# Side-chain preferences at a minibinder's interface with RnfH

An arginine in a loop of protein RnfH from Ectopseudomonas mendocina offers a binder both a positive charge and a long aliphatic stem. Beside it lie a tyrosine, a leucine and a mixed polar and nonpolar strand surface.

Target sequence: MDNPNIAIEVVYALADRQKLLRLSVPVGTTVREAALRSGMQQFFPELDLHHAPLGIFGKAVAKPEERVLEEGERVEIYRPLIADPKEVRKQRAAKAKTREEGEEPA

Starting 88-residue minibinder: SALEILNFFYLVYFFINQGDLKTIKRYFKRMAKDSGPKASKAYKRGFKKIKKASSPEEKRKILKELHDELKGEGPFKEVSKKVDALLN

Predicted structure:
Amino acid sequence: MDNPNIAIEVVYALADRQKLLRLSVPVGTTVREAALRSGMQQFFPELDLHHAPLGIFGKAVAKPEERVLEEGERVEIYRPLIADPKEVRKQRAAKAKTREEGEEPA
Amino acid sequence: SALEILNFFYLVYFFINQGDLKTIKRYFKRMAKDSGPKASKAYKRGFKKIKKASSPEEKRKILKELHDELKGEGPFKEVSKKVDALLN
């Protein structure tokens, strides 16, 4: 006997490009899993679906790796507040720092 | 939160273009519920205008008016430039 599936949607909207995808996923699928399985990165290659903030009907989800979806819910992939190119470079510099902490100041 | 506000405007803008008034209503209800009395009234009034509007262009104008009314409020300040860029 197959596990039942639920119907859900995944949406990502920029000013000039937007995509709404409809999925059938197994009961028990989490918000993060749905975003990753959606294929949305094929339409938006710059999108980091492993880390993007996610929401459901206008409310950010605190733990999308643990939040189990229900029938009819819509996963919203959010633009992060720090999409500014300067801030993205700052984040990348901070990640590099953790790898080379002993040899570089800051 | 500023993240929810930013994405409210992007999502409502998209669903105005899709003609999905049911989805737009749901987003406005969420924001009105989660806001203080002044912003809540603005969201409710804004949706009533959007429901009566006859075209996506008019609906987007109403969304811009809503943003202009709210952008002096605390969390809107952080995202106002990005929302202005969307709505212009």
């Amino acid at each position: 006997m197959d596990n039942p599936n639920i119907a859900i949607e995944v949406v990502y909207a920029l000013a000039d490009r937007q995509k709404l995808l409809r999925l059938s996923v197994p009961v028990g699928t989490t918000v993060r899993e749905a975003a990753l399985r959606s294929g949305m990165q094929q339409f938006f290659p710059e999108l980091d679906l492993h880390h993007a903030p996610l929401g459901i009907f206008g409310k950010a989800v605190a733990k999308p790796e643990e939040r189990v979806l229900e029938e009819g819910e819509r996963v919203e992939i959010y633009r992060p507040l720090i999409a500014d190119p300067k801030e993205v470079r700052k984040q990348r510099a901070a990640k590099a720092k953790t790898r080379e902490e002993g040899e570089e100041p800051a | 939160s500023a993240l929810e506000i930013l994405n409210f405007f992007y999502l409502v803008y998209f669903f105005i273009n899709q003609g999905d008034l049911k989805t737009i209503k749901r987003y406005f209800k969420r924001m009105a519920k989660d806001s203080g009395p002044k912003a809540s009234k603005a969201y409710k009034r804004g949706f009533k205008k959007i429901k009566k509007a006859s075209s996506p262009e008019e609906k987007r104008k109403i969304l811009k008016e809503l943003h202009d009314e709210l952008k002096g409020e605390g969390p809107f300040k952080e995202v106002s430039k990005k929302v202005d860029a969307l709505l212009n």

Every structure and outcome here reflects a computational prediction, not a laboratory measurement.

Initially, binder helix 1 runs from target Leu81, past Tyr78 and Arg79, to the strands, while helix 2 meets target Phe57, Gly58, Arg74 and Glu76. Each step edits the running best binder, and only improvements carry forward.

## Helix 2 and the flanking contacts

Step 1 puts asparagine in place of Tyr27 and valine in place of Arg30, and predicted binding goes down. Asparagine hydrogen-bonds to the backbone of target Gly58, but this probably cannot replace the ring's packing against target Phe57 and its bond to Glu76. Valine's effect is not separable.

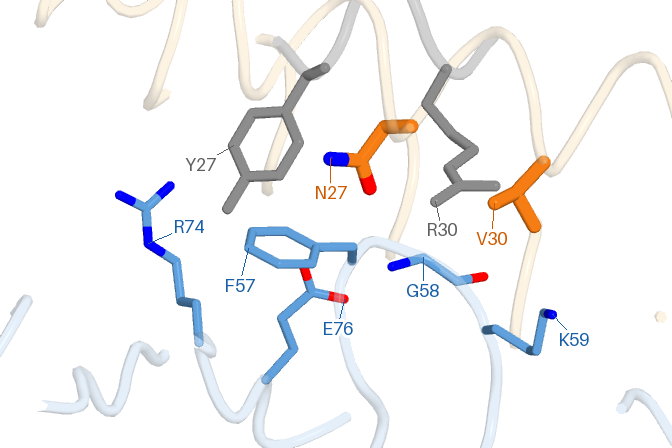
Asparagine in place of Tyr27 and valine in place of Arg30 near target Phe57, Gly58 and Glu76, with old side chains gray, new ones orange and target residues blue. The close-ups each come from a single predicted structure, whose polar contacts are dashed; the discussion ignores those that don't recur across predictions.

Step 2 evaluates leucine in place of Phe14 and glutamate in place of Lys82, giving a looser predicted binder. Leucine retains target Gln18 but loses Val11, Ala13 and Leu20. On helix 5, glutamate pairs with target Arg79 but approaches Asp84 and Glu87, which may repel it.

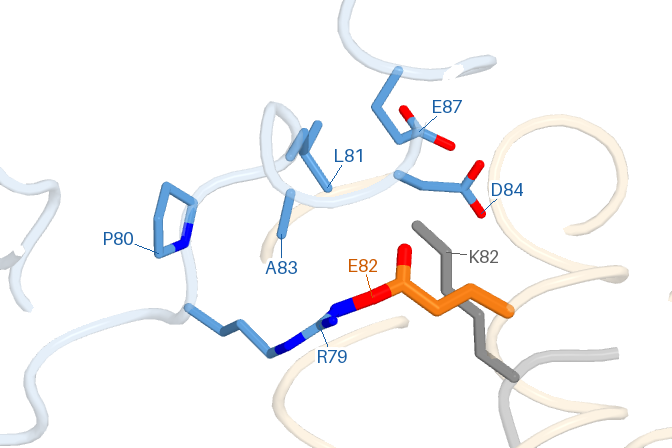
Glutamate in place of Lys82, near target Arg79, Asp84 and Glu87.

In step 3, introducing histidine in place of Tyr13, phenylalanine in place of Met31 and leucine in place of Lys82 increases predicted affinity. Phenylalanine settles against target Gly58, leucine trades a backbone hydrogen bond for packing against target Ala83, and histidine makes no lasting contact. Added nonpolar contact may explain the gain. All three carry forward.

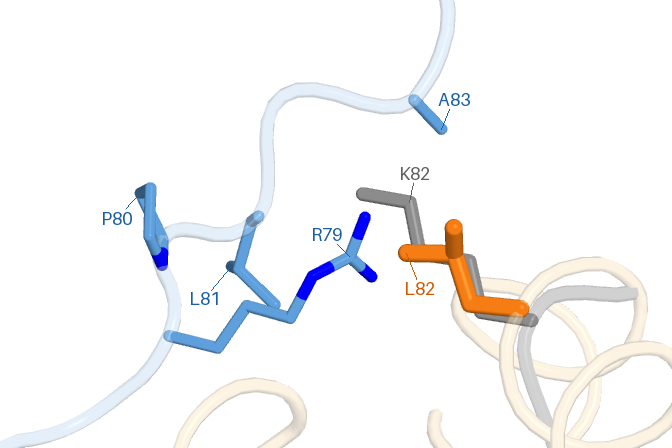
Leucine in place of Lys82, near target Leu81 and Ala83.

## The strand surface and target Arg79

With phenylalanine in place of Asn7, histidine in place of Leu11 and tyrosine in place of Phe15 in step 4, predicted binding falls sharply. Position 7 loses its hydrogen bond to the backbone of target Arg79, and polar histidine now lies against target Val11. Either could outweigh tyrosine's new bond to target Arg74.

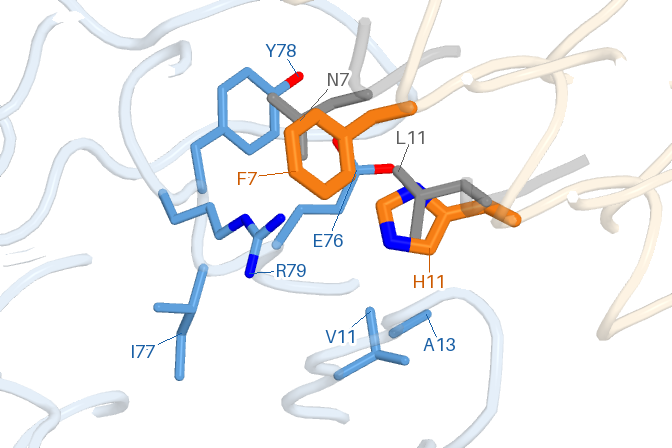
Histidine in place of Leu11 and phenylalanine in place of Asn7, near target Val11, Glu76 and Tyr78.

Step 5 tests serine in place of Thr23 and glutamine in place of Asn88, yielding a tighter predicted binder. Serine preserves the hydrogen bond to target Arg74, and binder Tyr27 gains one to the same arginine, possibly reinforcing the polar network. Glutamine stays off the interface. Both are kept.

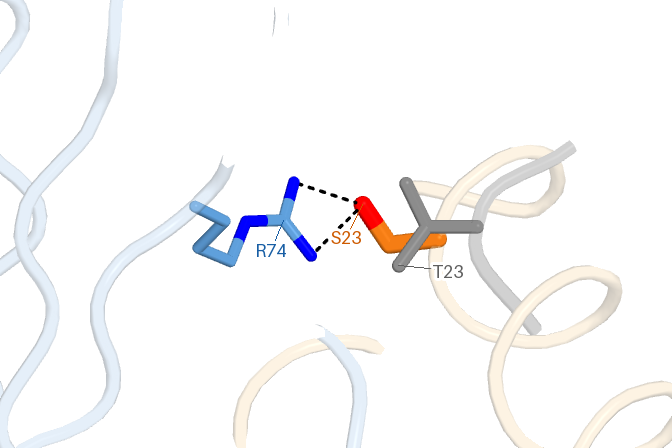
Serine in place of Thr23, near target Arg74.

In step 6, introducing methionine in place of Ala2, valine in place of Tyr10 and glutamine in place of Glu78 decreases predicted affinity. Methionine reaches target Leu81, but valine loses target Arg79, and binder Phe14 sheds much of its strand packing. Position 78 remains unengaged.

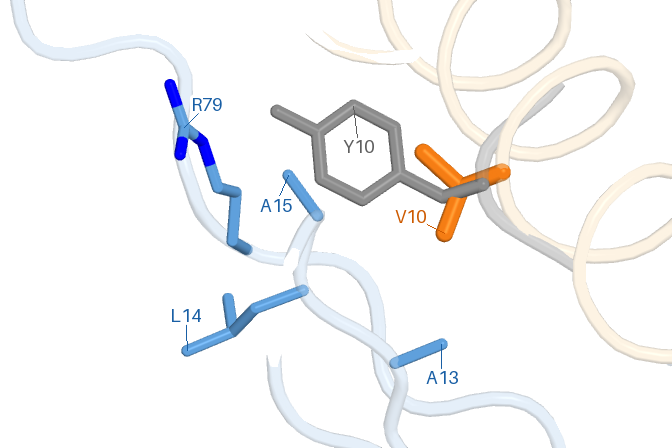
Valine in place of Tyr10, near target Ala13 and Arg79.

With tryptophan in place of Tyr10 in step 7, predicted binding drops steeply. The larger ring still rests against target Leu14, Ala15 and Arg79, but the hydrogen bond to that arginine disappears. This suggests that a polar partner matters more here than bulk.

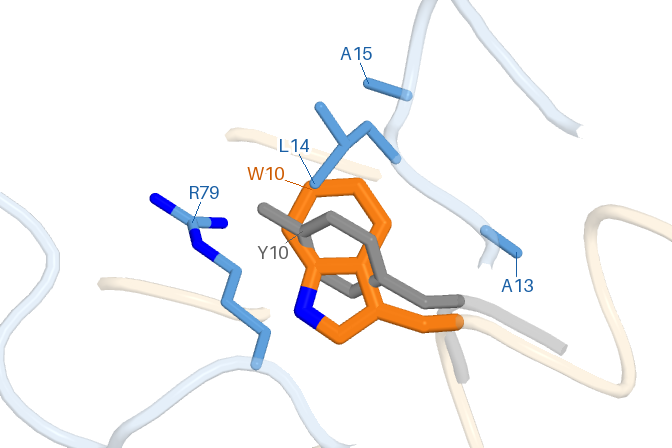
Tryptophan in place of Tyr10, near target Leu14, Ala15 and Arg79.

Step 8 examines valine in place of both Asn7 and Arg30, and the modelled binder is looser. Position 7 keeps touching target Tyr78 but has no polar group, while position 30 meets target Lys59. Packing lost between binder Leu3 and target Pro53, and between binder Tyr10 and target Arg79, may contribute.

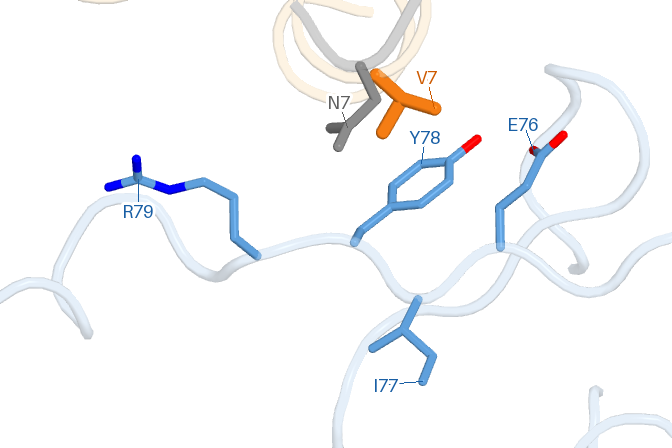
Valine in place of Asn7, near target Glu76 and Tyr78.

In step 9, introducing arginine in place of Ala2 slightly increases predicted affinity. Where alanine made no stable contact, arginine lies against target Leu81, presumably using its long stem. The edit is retained.

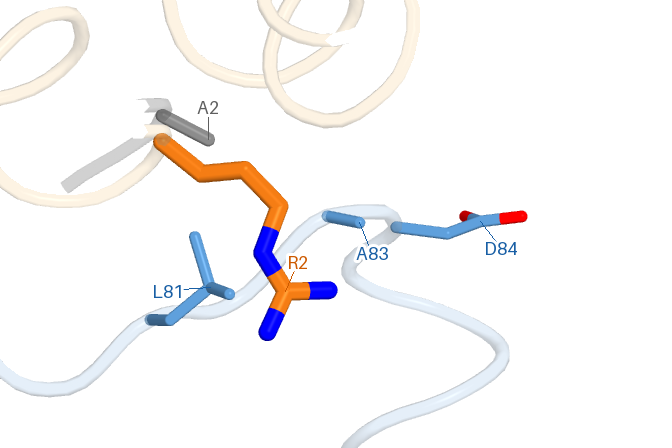
Arginine in place of Ala2, near target Leu81.

Step 10 puts aspartate in place of Tyr10 and leucine in place of Phe14, and predicted binding goes up. Aspartate replaces ring packing and a hydrogen bond with a salt bridge to target Arg79, while binder Asn7 switches its bond to target Glu76. Leucine touches only target Gln18, as in step 2, so charge pairing is a plausible, though unisolated, explanation. Both carry forward.

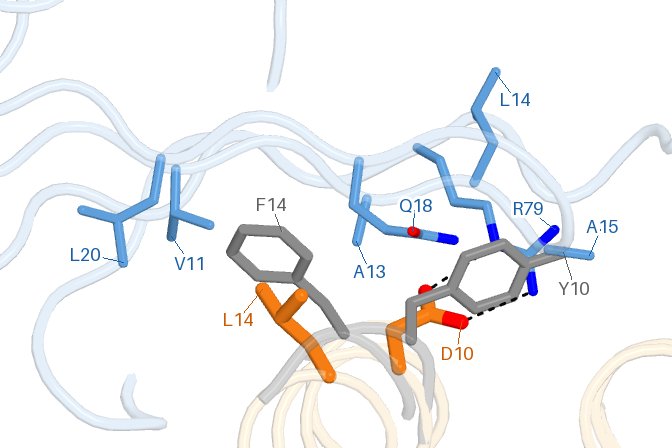
Aspartate in place of Tyr10 and leucine in place of Phe14, near target Arg79 and Gln18.

## Along helix 1

Step 11 evaluates asparagine in place of Leu3 and glutamine in place of Ser23, and the binder is predicted to be about as tight as the running best. Asparagine loses target Pro53 but keeps Tyr78 and Leu81, and glutamine still bonds to target Arg74. Neither is adopted.

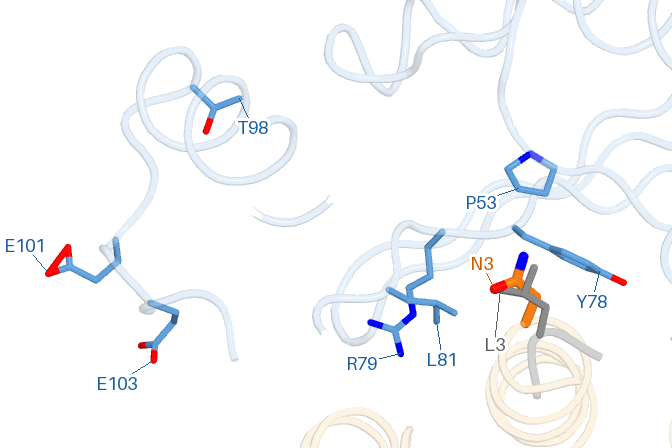
Asparagine in place of Leu3, near target Pro53, Tyr78 and Leu81.

In step 12, introducing alanine in place of Arg2, tyrosine in place of Asp10 and serine in place of Phe15 greatly decreases predicted affinity. The salt bridge to target Arg79 vanishes, serine gives up packing against target Leu20 and Arg74, and alanine only grazes target Leu81. All three losses may contribute.

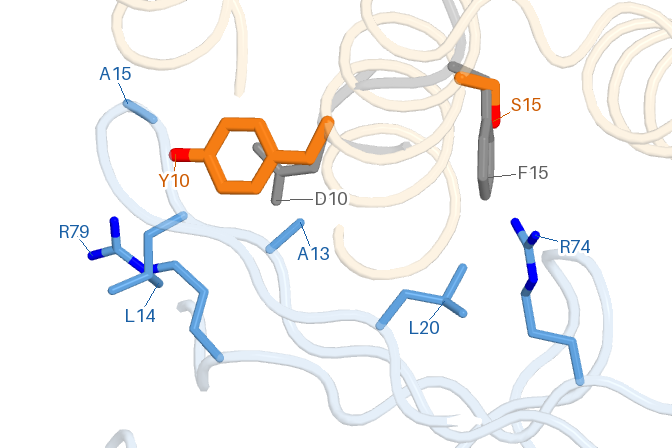
Tyrosine in place of Asp10 and serine in place of Phe15, near target Leu20, Arg74 and Arg79.

With tryptophan in place of Leu6 and glutamate in place of Phe15 in step 13, predicted binding falls sharply. The original residues cover target Arg79, Leu20 and Arg74. The variant cannot be placed reliably on the target, so no new contacts explain the result.

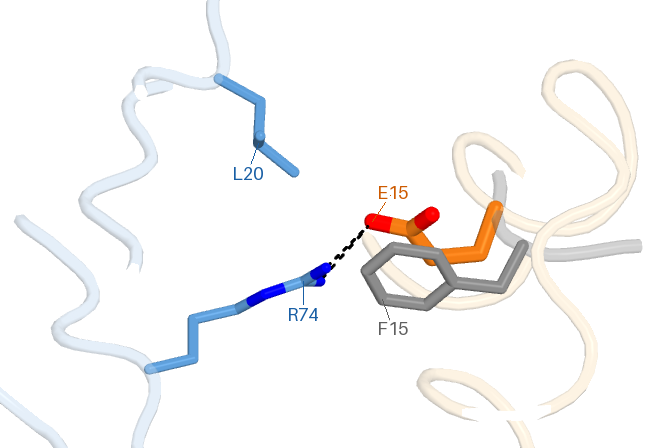
Glutamate in place of Phe15, with target Leu20 and Arg74.

Step 14 tests histidine in place of Glu4 and tyrosine in place of Asp10, giving a far looser predicted binder. The hydrogen bond to the backbone of target Ala60 and the salt bridge to Arg79 both disappear. The binder also shifts, suggesting that these acids help position helix 1.

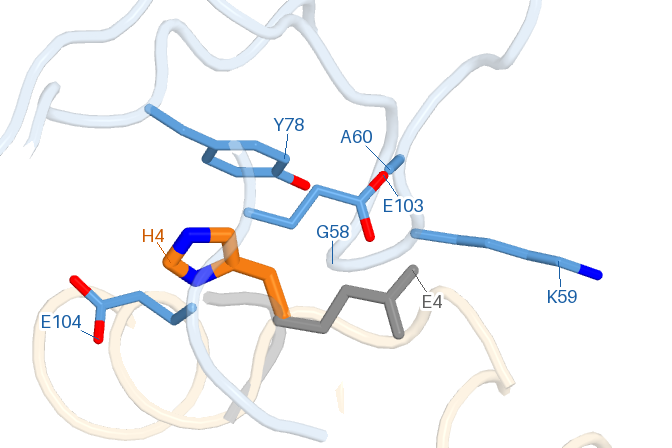
Histidine in place of Glu4, near target Gly58, Ala60 and Tyr78.

In step 15, introducing asparagine in place of Ser1, tyrosine in place of Leu3 and isoleucine in place of Leu82 lowers predicted affinity. Asparagine merely brushes target Ala60, and tyrosine loses target Pro53. Isoleucine largely withdraws from target Leu81 and Ala83, perhaps because it branches closer to the backbone.

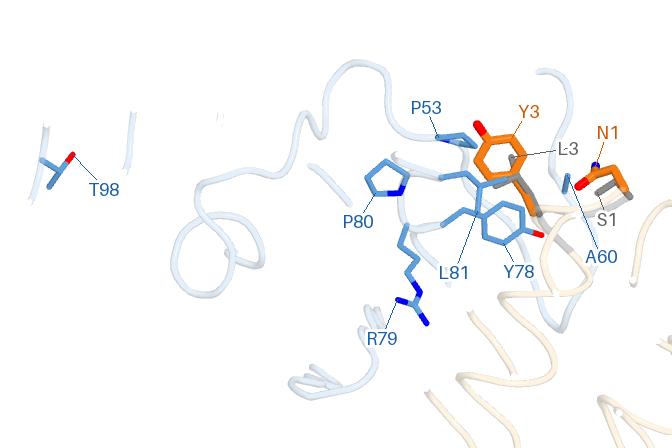
Tyrosine in place of Leu3 and asparagine in place of Ser1, near target Pro53, Ala60 and Tyr78.

Step 16 puts alanine in place of Arg2, tyrosine in place of Asp10 and glutamate in place of Lys25, and predicted binding drops steeply. Alanine scarcely reaches target Leu81, and position 25 is off the interface. Tyrosine does hydrogen-bond to target Arg79, which may be a poor substitute for charge pairing.

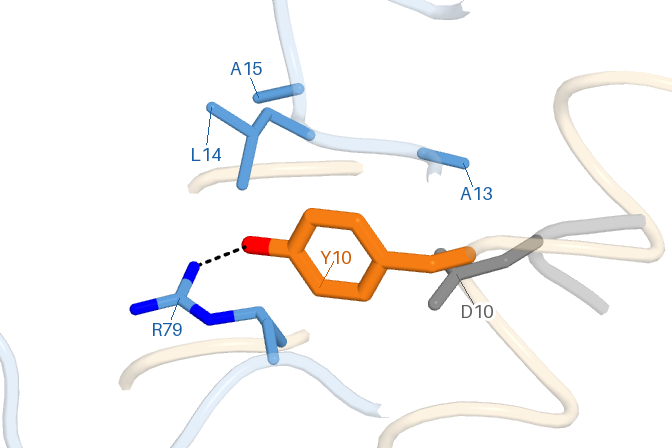
Tyrosine in place of Asp10, near target Ala13, Ala15 and Arg79.

Step 17 examines tyrosine in place of Ser1, leucine in place of Glu4 and tryptophan in place of Arg30, and the modelled binder is far looser. Leucine's side chain cannot reproduce glutamate's bond to target Ala60, but no dependable arrangement of the complex emerges, leaving the cause uncertain.

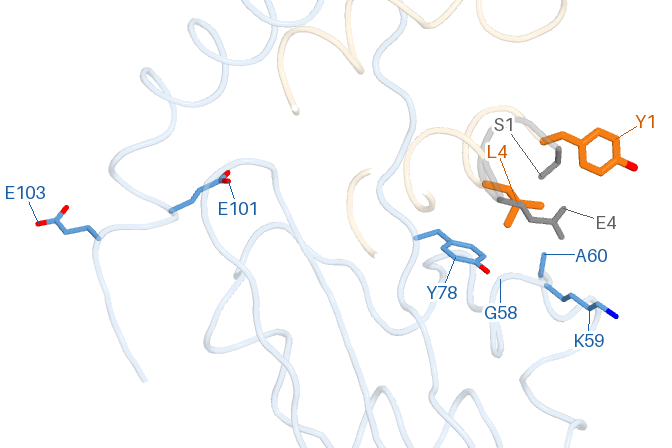
Leucine in place of Glu4 and tyrosine in place of Ser1, with target Lys59, Ala60 and Tyr78.

In step 18, introducing arginine in place of Leu3, aspartate in place of Glu4 and leucine in place of Arg26 leaves predicted affinity about unchanged. Arginine maintains packing with target Pro53, Tyr78 and Leu81, and leucine with target Phe57. Aspartate keeps the bond to target Ala60 and adds one to Tyr78, so the shorter acid appears adequate. The running best stands.

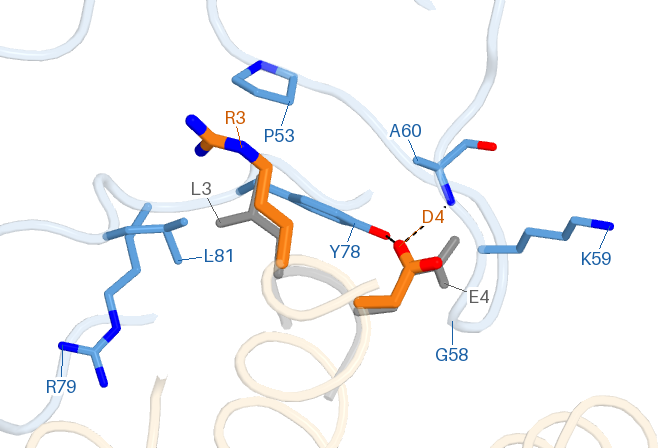
Arginine in place of Leu3 and aspartate in place of Glu4, near target Pro53, Ala60 and Tyr78.

## The whole interface

The overall best design comes from step 10 and includes the edits of steps 3, 5 and 9. Its interface is confidently modelled, and it is predicted to bind far better than the starting design.

Final sequence: SRLEILNFFDLVHLFINQGDLKSIKRYFKRFAKDSGPKASKAYKRGFKKIKKASSPEEKRKILKELHDELKGEGPFKEVSKLVDALLQ

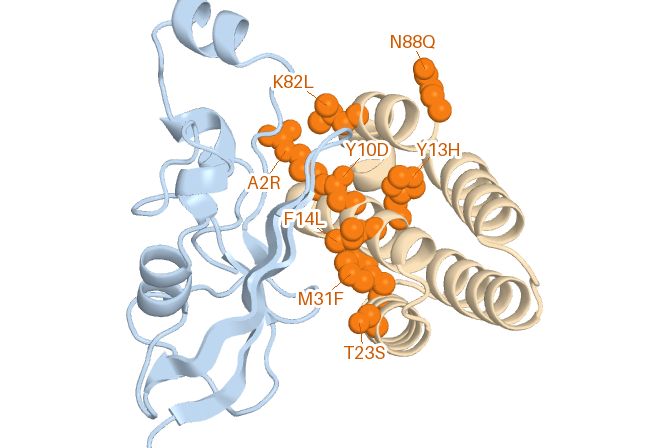
The final complex, with the target pale blue, the binder pale orange and side chains that differ from the start as orange spheres.

The predictions favor a helix 1 with two acids: aspartate at position 10 for target Arg79, and glutamate or aspartate at position 4 for the backbone of target Ala60. Around them, binder Asn7 bonds to target Glu76, while binder Arg2, Leu11 and Phe15 cover target Leu81, Val11 and Leu20, respectively. On helix 2, they favor a hydrogen-bonding residue at 23 for target Arg74, tyrosine at 27 for target Phe57 and Glu76, and phenylalanine at 31 over target Gly58. Leucine suits position 82, and positions 3 and 26 tolerate some variation.

Most of these preferences are inferred from combined edits. With that caution, the predictions disfavor aromatic or nonpolar residues in place of Asp10, nonpolar residues at position 7, and removal of the acid at 4, the phenylalanine at 15 or the tyrosine at 27.